Scientist: How does a nanobody grip a site where a greasy helical patch is ringed by acidic side chains?

Colleague: It has to cover nonpolar surface while finding partners for the polar groups nearby. Our target is the archaeal UPF0201 protein Mpt1_c12220. Every structure and outcome here is computed, and none is measured.

Scientist: The target sequence is: MVSVQITCPVYPSEDPEKVKDAILNIFPGASLETDDRWIRGEADTDKFYKLIRKQKILDSTRSMMFKGARGGRITLHLNKQVAVVGKISFTEPRTILGTITVTIECDDPEVLIDSIAPRTVDGEEV

The starting nanobody, our first working design, is: QVQLVESGGGLVQPGRSLRLSCAASGYTLSDASVAWYRQAPGKQRELVASIFSSGRTNYADSVKGRFTISRDNGKNTVYLQMNSLKPEDTAVYYCNVIIRGYWGQGTQVTVSS

Numbering runs sequentially along each chain, without an antibody scheme, and all changes are in the binder. Phe52 in CDR2 rests on target Asp114 and Ser115, while Gly101 in CDR3 grazes target Met1 and Val2. How would Phe52Val+Gly101Ser fare?

Colleague: Likely worse than the working design. Ser101 packs against both its neighbours and hydrogen-bonds to the Met1 backbone, but Val52 hardly reaches the target. Losing the ring may outweigh that gain.

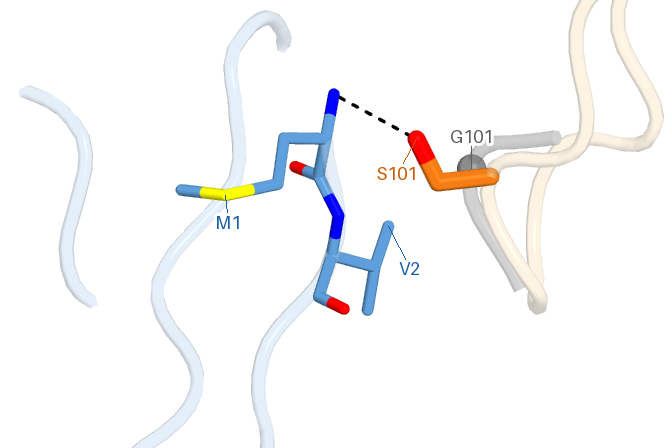
Gly101Ser beside target Met1 and Val2, with the old side chain gray, the new one orange and target residues blue. The close-ups each come from a single predicted structure, whose polar contacts are dashed; only those that persist from model to model count as bonds in the text.

Scientist: Arg56 in CDR2 leans on target Val126. Would Arg56Ser+Gly101Lys hurt?

Colleague: Yes, it's predicted to hurt badly, and no reliable pose emerges. Serine may be too short, or lysine may crowd the target's N-terminus.

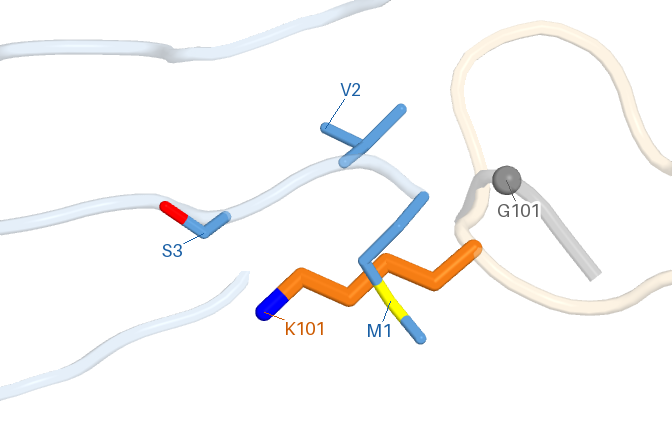
Gly101Lys, overlaid on the earlier pose, with target Met1, Val2 and Ser3.

Scientist: Ile99 in CDR3 packs against target Tyr49 and Ile116. Does Ile99Tyr weaken binding?

Colleague: Yes, greatly, in the prediction. The placement becomes uncertain, suggesting that this nonpolar niche suits a compact side chain better than a large ring.

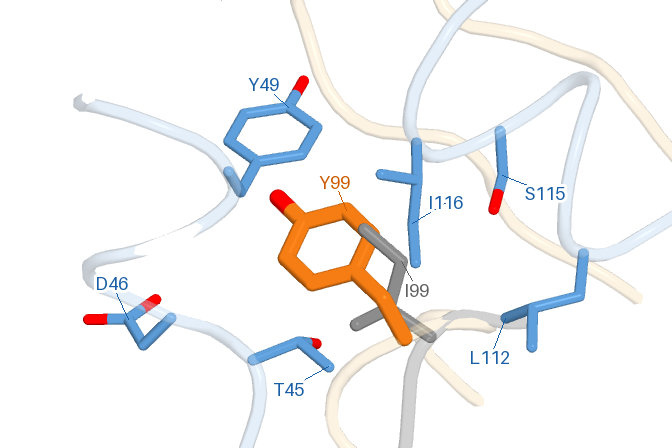
Ile99Tyr among target residues including Tyr49, Leu112 and Ile116.

Scientist: Ser53 in CDR2 hydrogen-bonds to target Tyr49. Any benefit from Ser53Pro?

Colleague: No predicted benefit, no harm. Proline only brushes Tyr49, while binder Ile99 picks up target Ser115. That hydrogen bond seems dispensable.

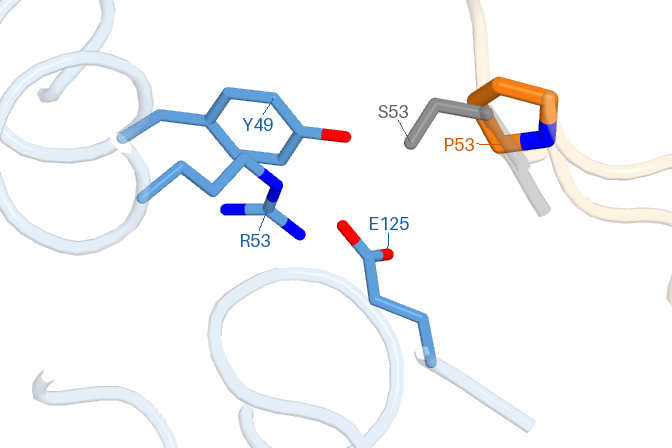
Ser53Pro near target Tyr49, Arg53 and Glu125.

Scientist: Ser33 in CDR1 hydrogen-bonds to target Ser115. Were the binder to carry Ser33Gln+Ser53Thr, altering both serines, how would it do?

Colleague: Likely worse, without a trustworthy pose. Since position 53 tolerates proline, I suspect the longer glutamine, though the pair can't establish that.

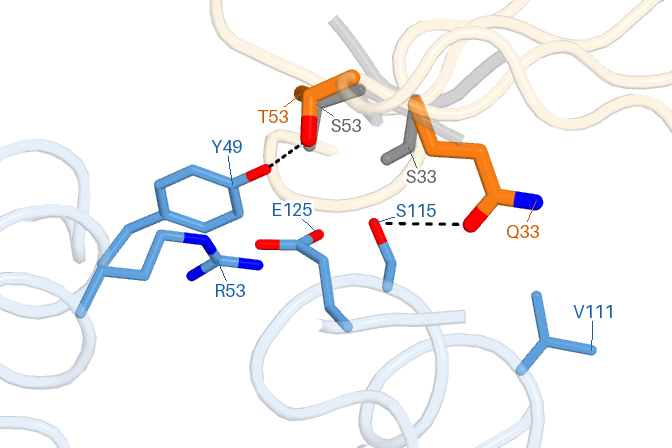
Ser33Gln+Ser53Thr with target residues including Tyr49 and Ser115.

Scientist: Arg100 in CDR3 touches target Asp44 and forms a salt bridge with Asp46. Would Arg100Leu hurt?

Colleague: Yes, it's expected to, and the model cannot place it with confidence. Leucine offers those carboxylates no countercharge, which probably explains the loss.

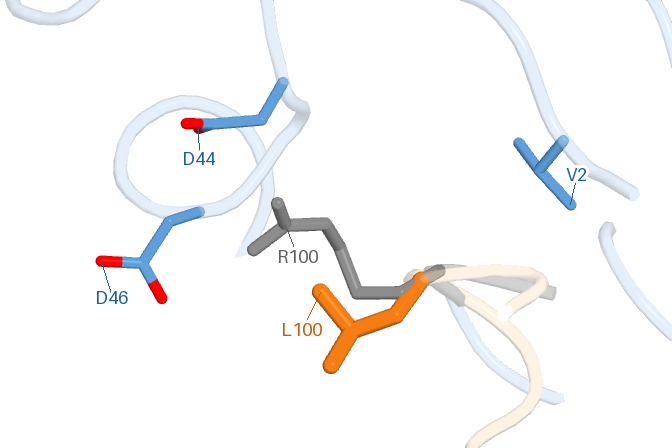
Arg100Leu near target Val2, Asp44 and Asp46.

Scientist: Does Arg100Lys, at that same salt bridge, weaken binding?

Colleague: No, it's predicted to strengthen it, and this becomes the working design. Lysine keeps the bridge to target Asp46 but drops the Asp44 contact, and binder Ile99 gains target Ser115. Perhaps the slimmer cation lets the loop settle better.

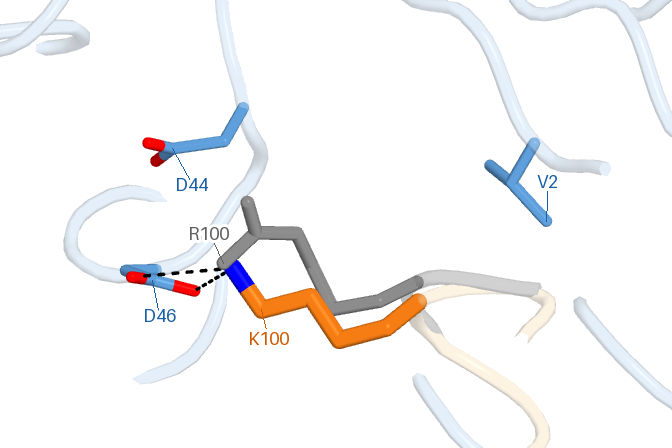
Arg100Lys near target Val2, Asp44 and Asp46.

Scientist: Ser54 in CDR2 just skims target Glu125. Any benefit from Ser54Thr?

Colleague: Neither benefit nor harm is predicted, so serine stays. Threonine does pack against Glu125, but that extra contact apparently counts for little.

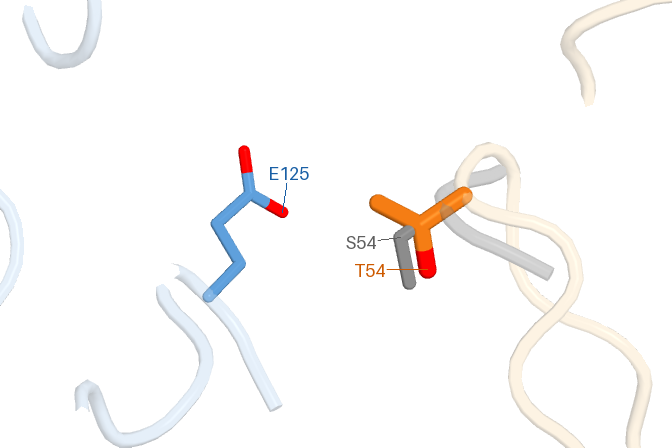
Ser54Thr beside target Glu125.

Scientist: Ile98 in CDR3 lies against target Val111, Leu112 and Ser115. How would Ile98His compare?

Colleague: Likely far worse, with no dependable pose. A flat, polar imidazole is presumably a poor match for this mostly greasy helix face.

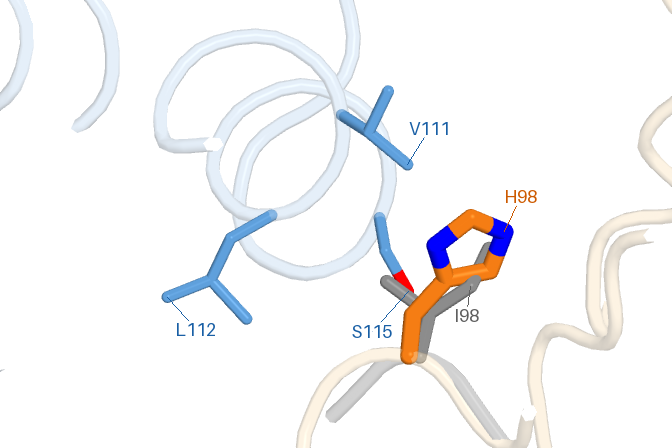
Ile98His, overlaid on the earlier pose, with target Val111, Leu112 and Ser115.

Scientist: Would Ser33Lys hurt, replacing the hydroxyl that bonds to target Ser115?

Colleague: Yes, severely, by the prediction, and the pose is unresolved. Although the target is acidic nearby, this spot probably cannot accommodate a long cation.

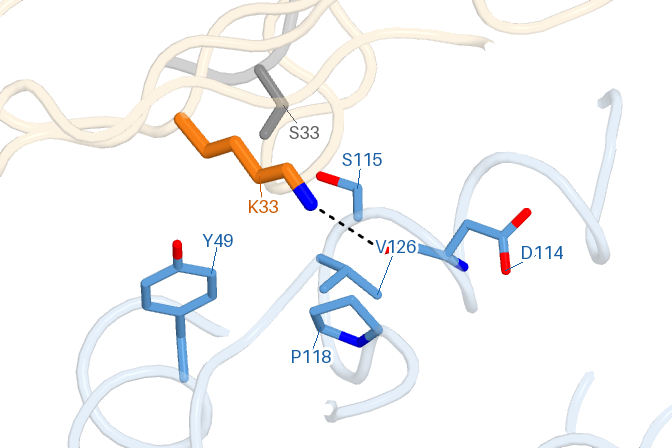
Ser33Lys with target residues including Tyr49, Asp114 and Ser115.

Scientist: Does Ser33Lys+Gly101Ile weaken binding, with the glycine by target Met1 and Val2 replaced too?

Colleague: Yes, a large loss is predicted, again with no firm pose. Lys33 does that alone, so all we learn of Ile101 is that it offers no rescue.

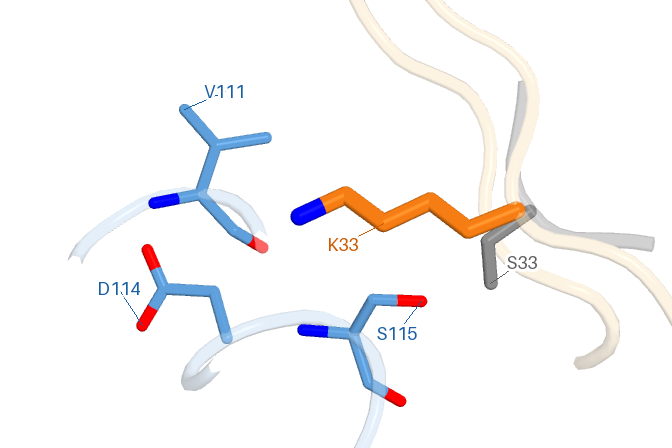
Ser33Lys, overlaid on the earlier pose, with target Val111, Asp114 and Ser115.

Scientist: Any benefit from Ser33Arg+Ser54Asp, at the serines facing target Ser115 and Glu125?

Colleague: None. It's a major predicted liability, and the docking is unreliable. Arginine may be too long, and Asp54 may repel Glu125.

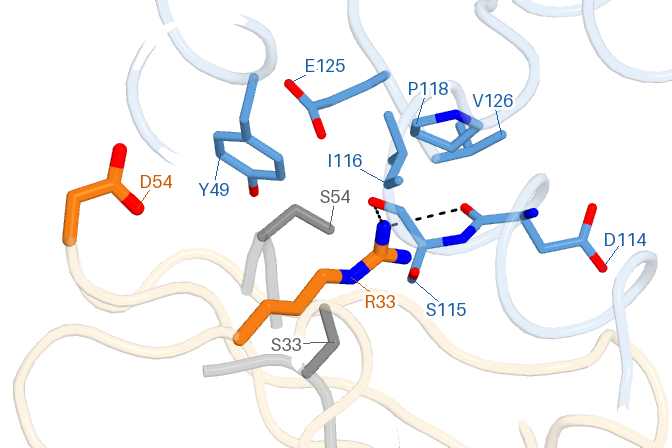
Ser33Arg+Ser54Asp with target residues including Ser115 and Glu125.

Scientist: How would Ser33Thr+Arg56Lys fare, at the contacts with target Ser115 and Val126?

Colleague: Likely far worse, with no convincing pose, conservative as both look. Threonine's branch might crowd the helix, or lysine might cover Val126 less well; the pair leaves that open.

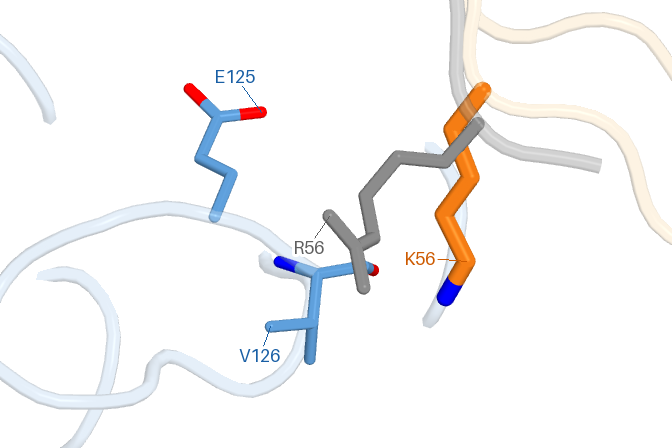
Arg56Lys near target Glu125 and Val126.

Scientist: Would Ile98Leu hurt the packing on target Val111, Leu112 and Ser115?

Colleague: Yes, it's predicted to hurt a great deal. Leucine keeps Val111 and Ser115 but loses Leu112. Binder Arg56 gains a salt bridge to target Asp114, while framework Tyr37 loses its hydrogen bond to target Asp108. Moving one branch seems to shift the whole fit, so shape matters as well as greasiness.

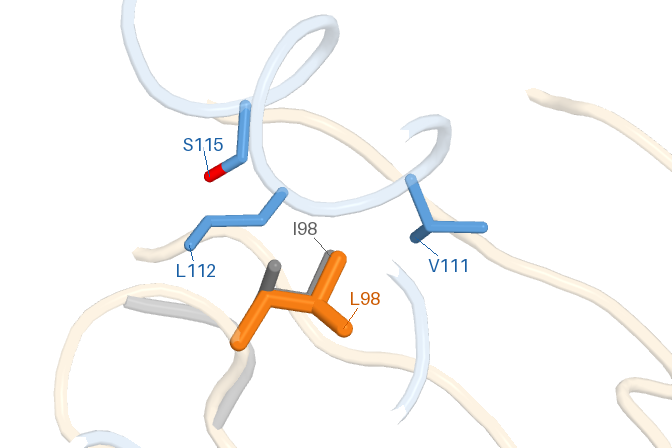
Ile98Leu against target Val111, Leu112 and Ser115.

Scientist: Arg56 rests on target Val126, and Ile99 now touches target Tyr49, Leu112, Ser115 and Ile116. Does Arg56Trp+Ile99Asn weaken binding?

Colleague: Yes, sharply, in the model, and no clear pose remains. A polar amide in that nonpolar niche is a plausible cause, though the bulky tryptophan may contribute.

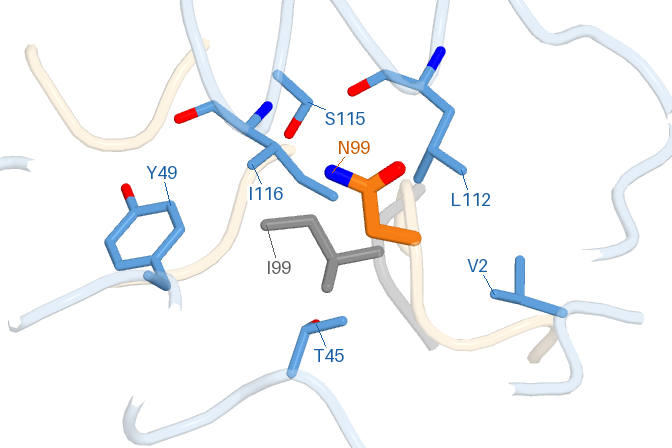
Ile99Asn, overlaid on the earlier pose, with target residues including Tyr49, Leu112 and Ile116.

Scientist: Ser33 and Ile98 both contact the target helix bearing Ser115. Any benefit from Ser33Glu+Ile98Tyr?

Colleague: None; a heavy penalty is predicted, and the placement is doubtful. Both side chains grow, and either could keep the binder from seating on the helix.

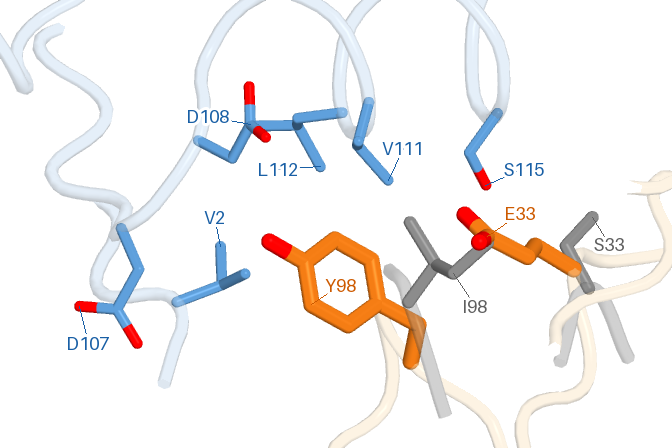
Ser33Glu+Ile98Tyr with target residues including Val111, Leu112 and Ser115.

Scientist: Phe52 still lies on target Asp114 and Ser115, and Ser53 bonds to target Tyr49. How would Phe52Tyr+Ser53Asp do?

Colleague: Likely better, making it the working design. Tyr52 keeps the ring's contacts, Asp53 keeps the hydrogen bond, and binder Ser54 gains one to target Glu125. That new bond may help, despite Asp53 sitting near the like-charged Glu125. Neither change can take the credit alone.

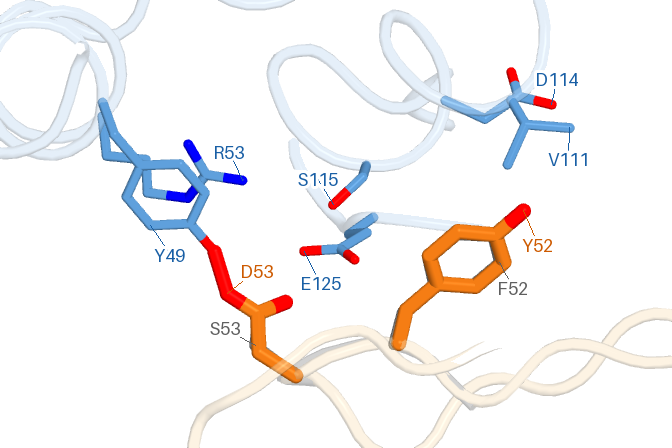
Phe52Tyr+Ser53Asp with target residues including Tyr49, Asp114, Ser115 and Glu125.

Scientist: Ser33 retains its bond to target Ser115, while Asn58 in CDR2 has no stable contact. Would Ser33Asp+Asn58Lys hurt?

Colleague: No, it should help greatly, and it becomes the working design. Asp33 packs against and hydrogen-bonds to both target Tyr49 and Ser115, while Lys58 only grazes target Asp114 and Val126. Binder Ile99 gains packing on target Leu112. Lost are binder Leu47's contact with target Val111, Tyr52's with Asp114, and Asp53's bond to Tyr49. A short carboxylate bridging two hydroxyls is an appealing explanation, but lysine's charge may also help.

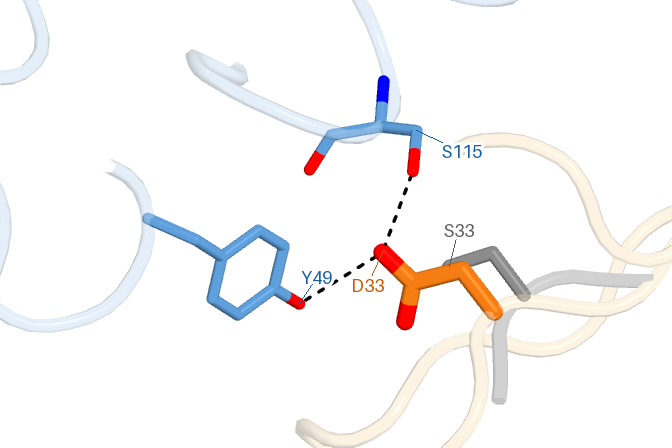
Ser33Asp with target Tyr49 and Ser115.

Scientist: Asp33 holds those two hydroxyls, and Asp53 now barely reaches target Tyr49. Does Asp33Ser+Asp53Ser weaken binding?

Colleague: Yes, it's predicted to, so both aspartates stay. Ser33 bonds only to target Ser115 and Ser53 takes over Tyr49, while binder Tyr52 and Ile99 regain target Asp114 and Ser115 respectively. With Lys58 still present, the drop supports a role for the aspartates, probably Asp33 given its contacts.

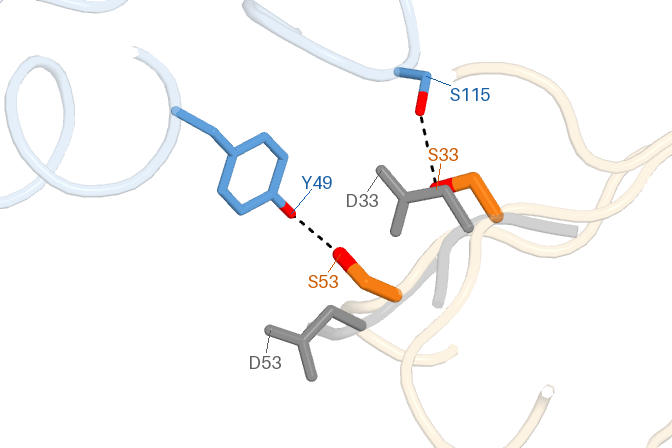
Asp33Ser+Asp53Ser with target Tyr49 and Ser115.

Scientist: Which design comes out best overall?

Colleague: The one carrying Ser33Asp+Phe52Tyr+Ser53Asp+Asn58Lys+Arg100Lys. It is predicted to bind far better than the start, with a confidently modelled interface.

Its sequence is: QVQLVESGGGLVQPGRSLRLSCAASGYTLSDADVAWYRQAPGKQRELVASIYDSGRTKYADSVKGRFTISRDNGKNTVYLQMNSLKPEDTAVYYCNVIIKGYWGQGTQVTVSS

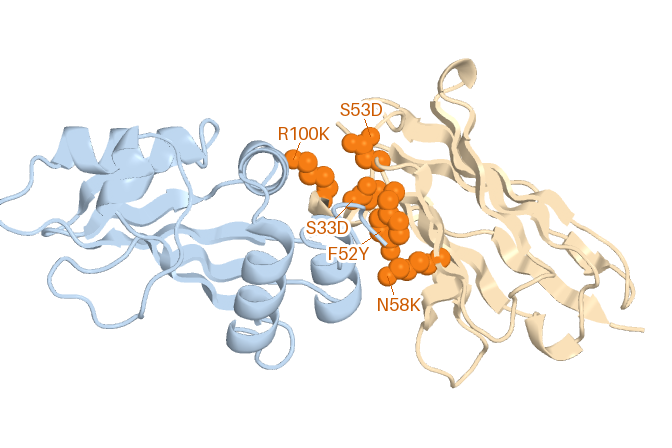
The final complex, with the target pale blue, the binder pale orange and side chains differing from the start as orange spheres.

Scientist: So what does this target want from a binder?

Colleague: The predictions favor isoleucines at binder positions 98 and 99, covering target Val111, Leu112, Ile116 and Tyr49. Beside them, they favor a short carboxylate at 33 for target Tyr49 and Ser115, and a cation at 100, preferably lysine, for target Asp46.

The favored design also has an aromatic ring at 52 on target Ser115, Arg56 along target Glu125 and Val126, and Tyr37 bonded to target Asp108. The backbones of Lys100 and Gly101 pair with those of target Val2 and Met1. Positions 53 and 54 look more forgiving.

The predictions argue against rings or polar groups at 98 and 99, even leucine at 98, long side chains at 33, and losing the positive charge at 100.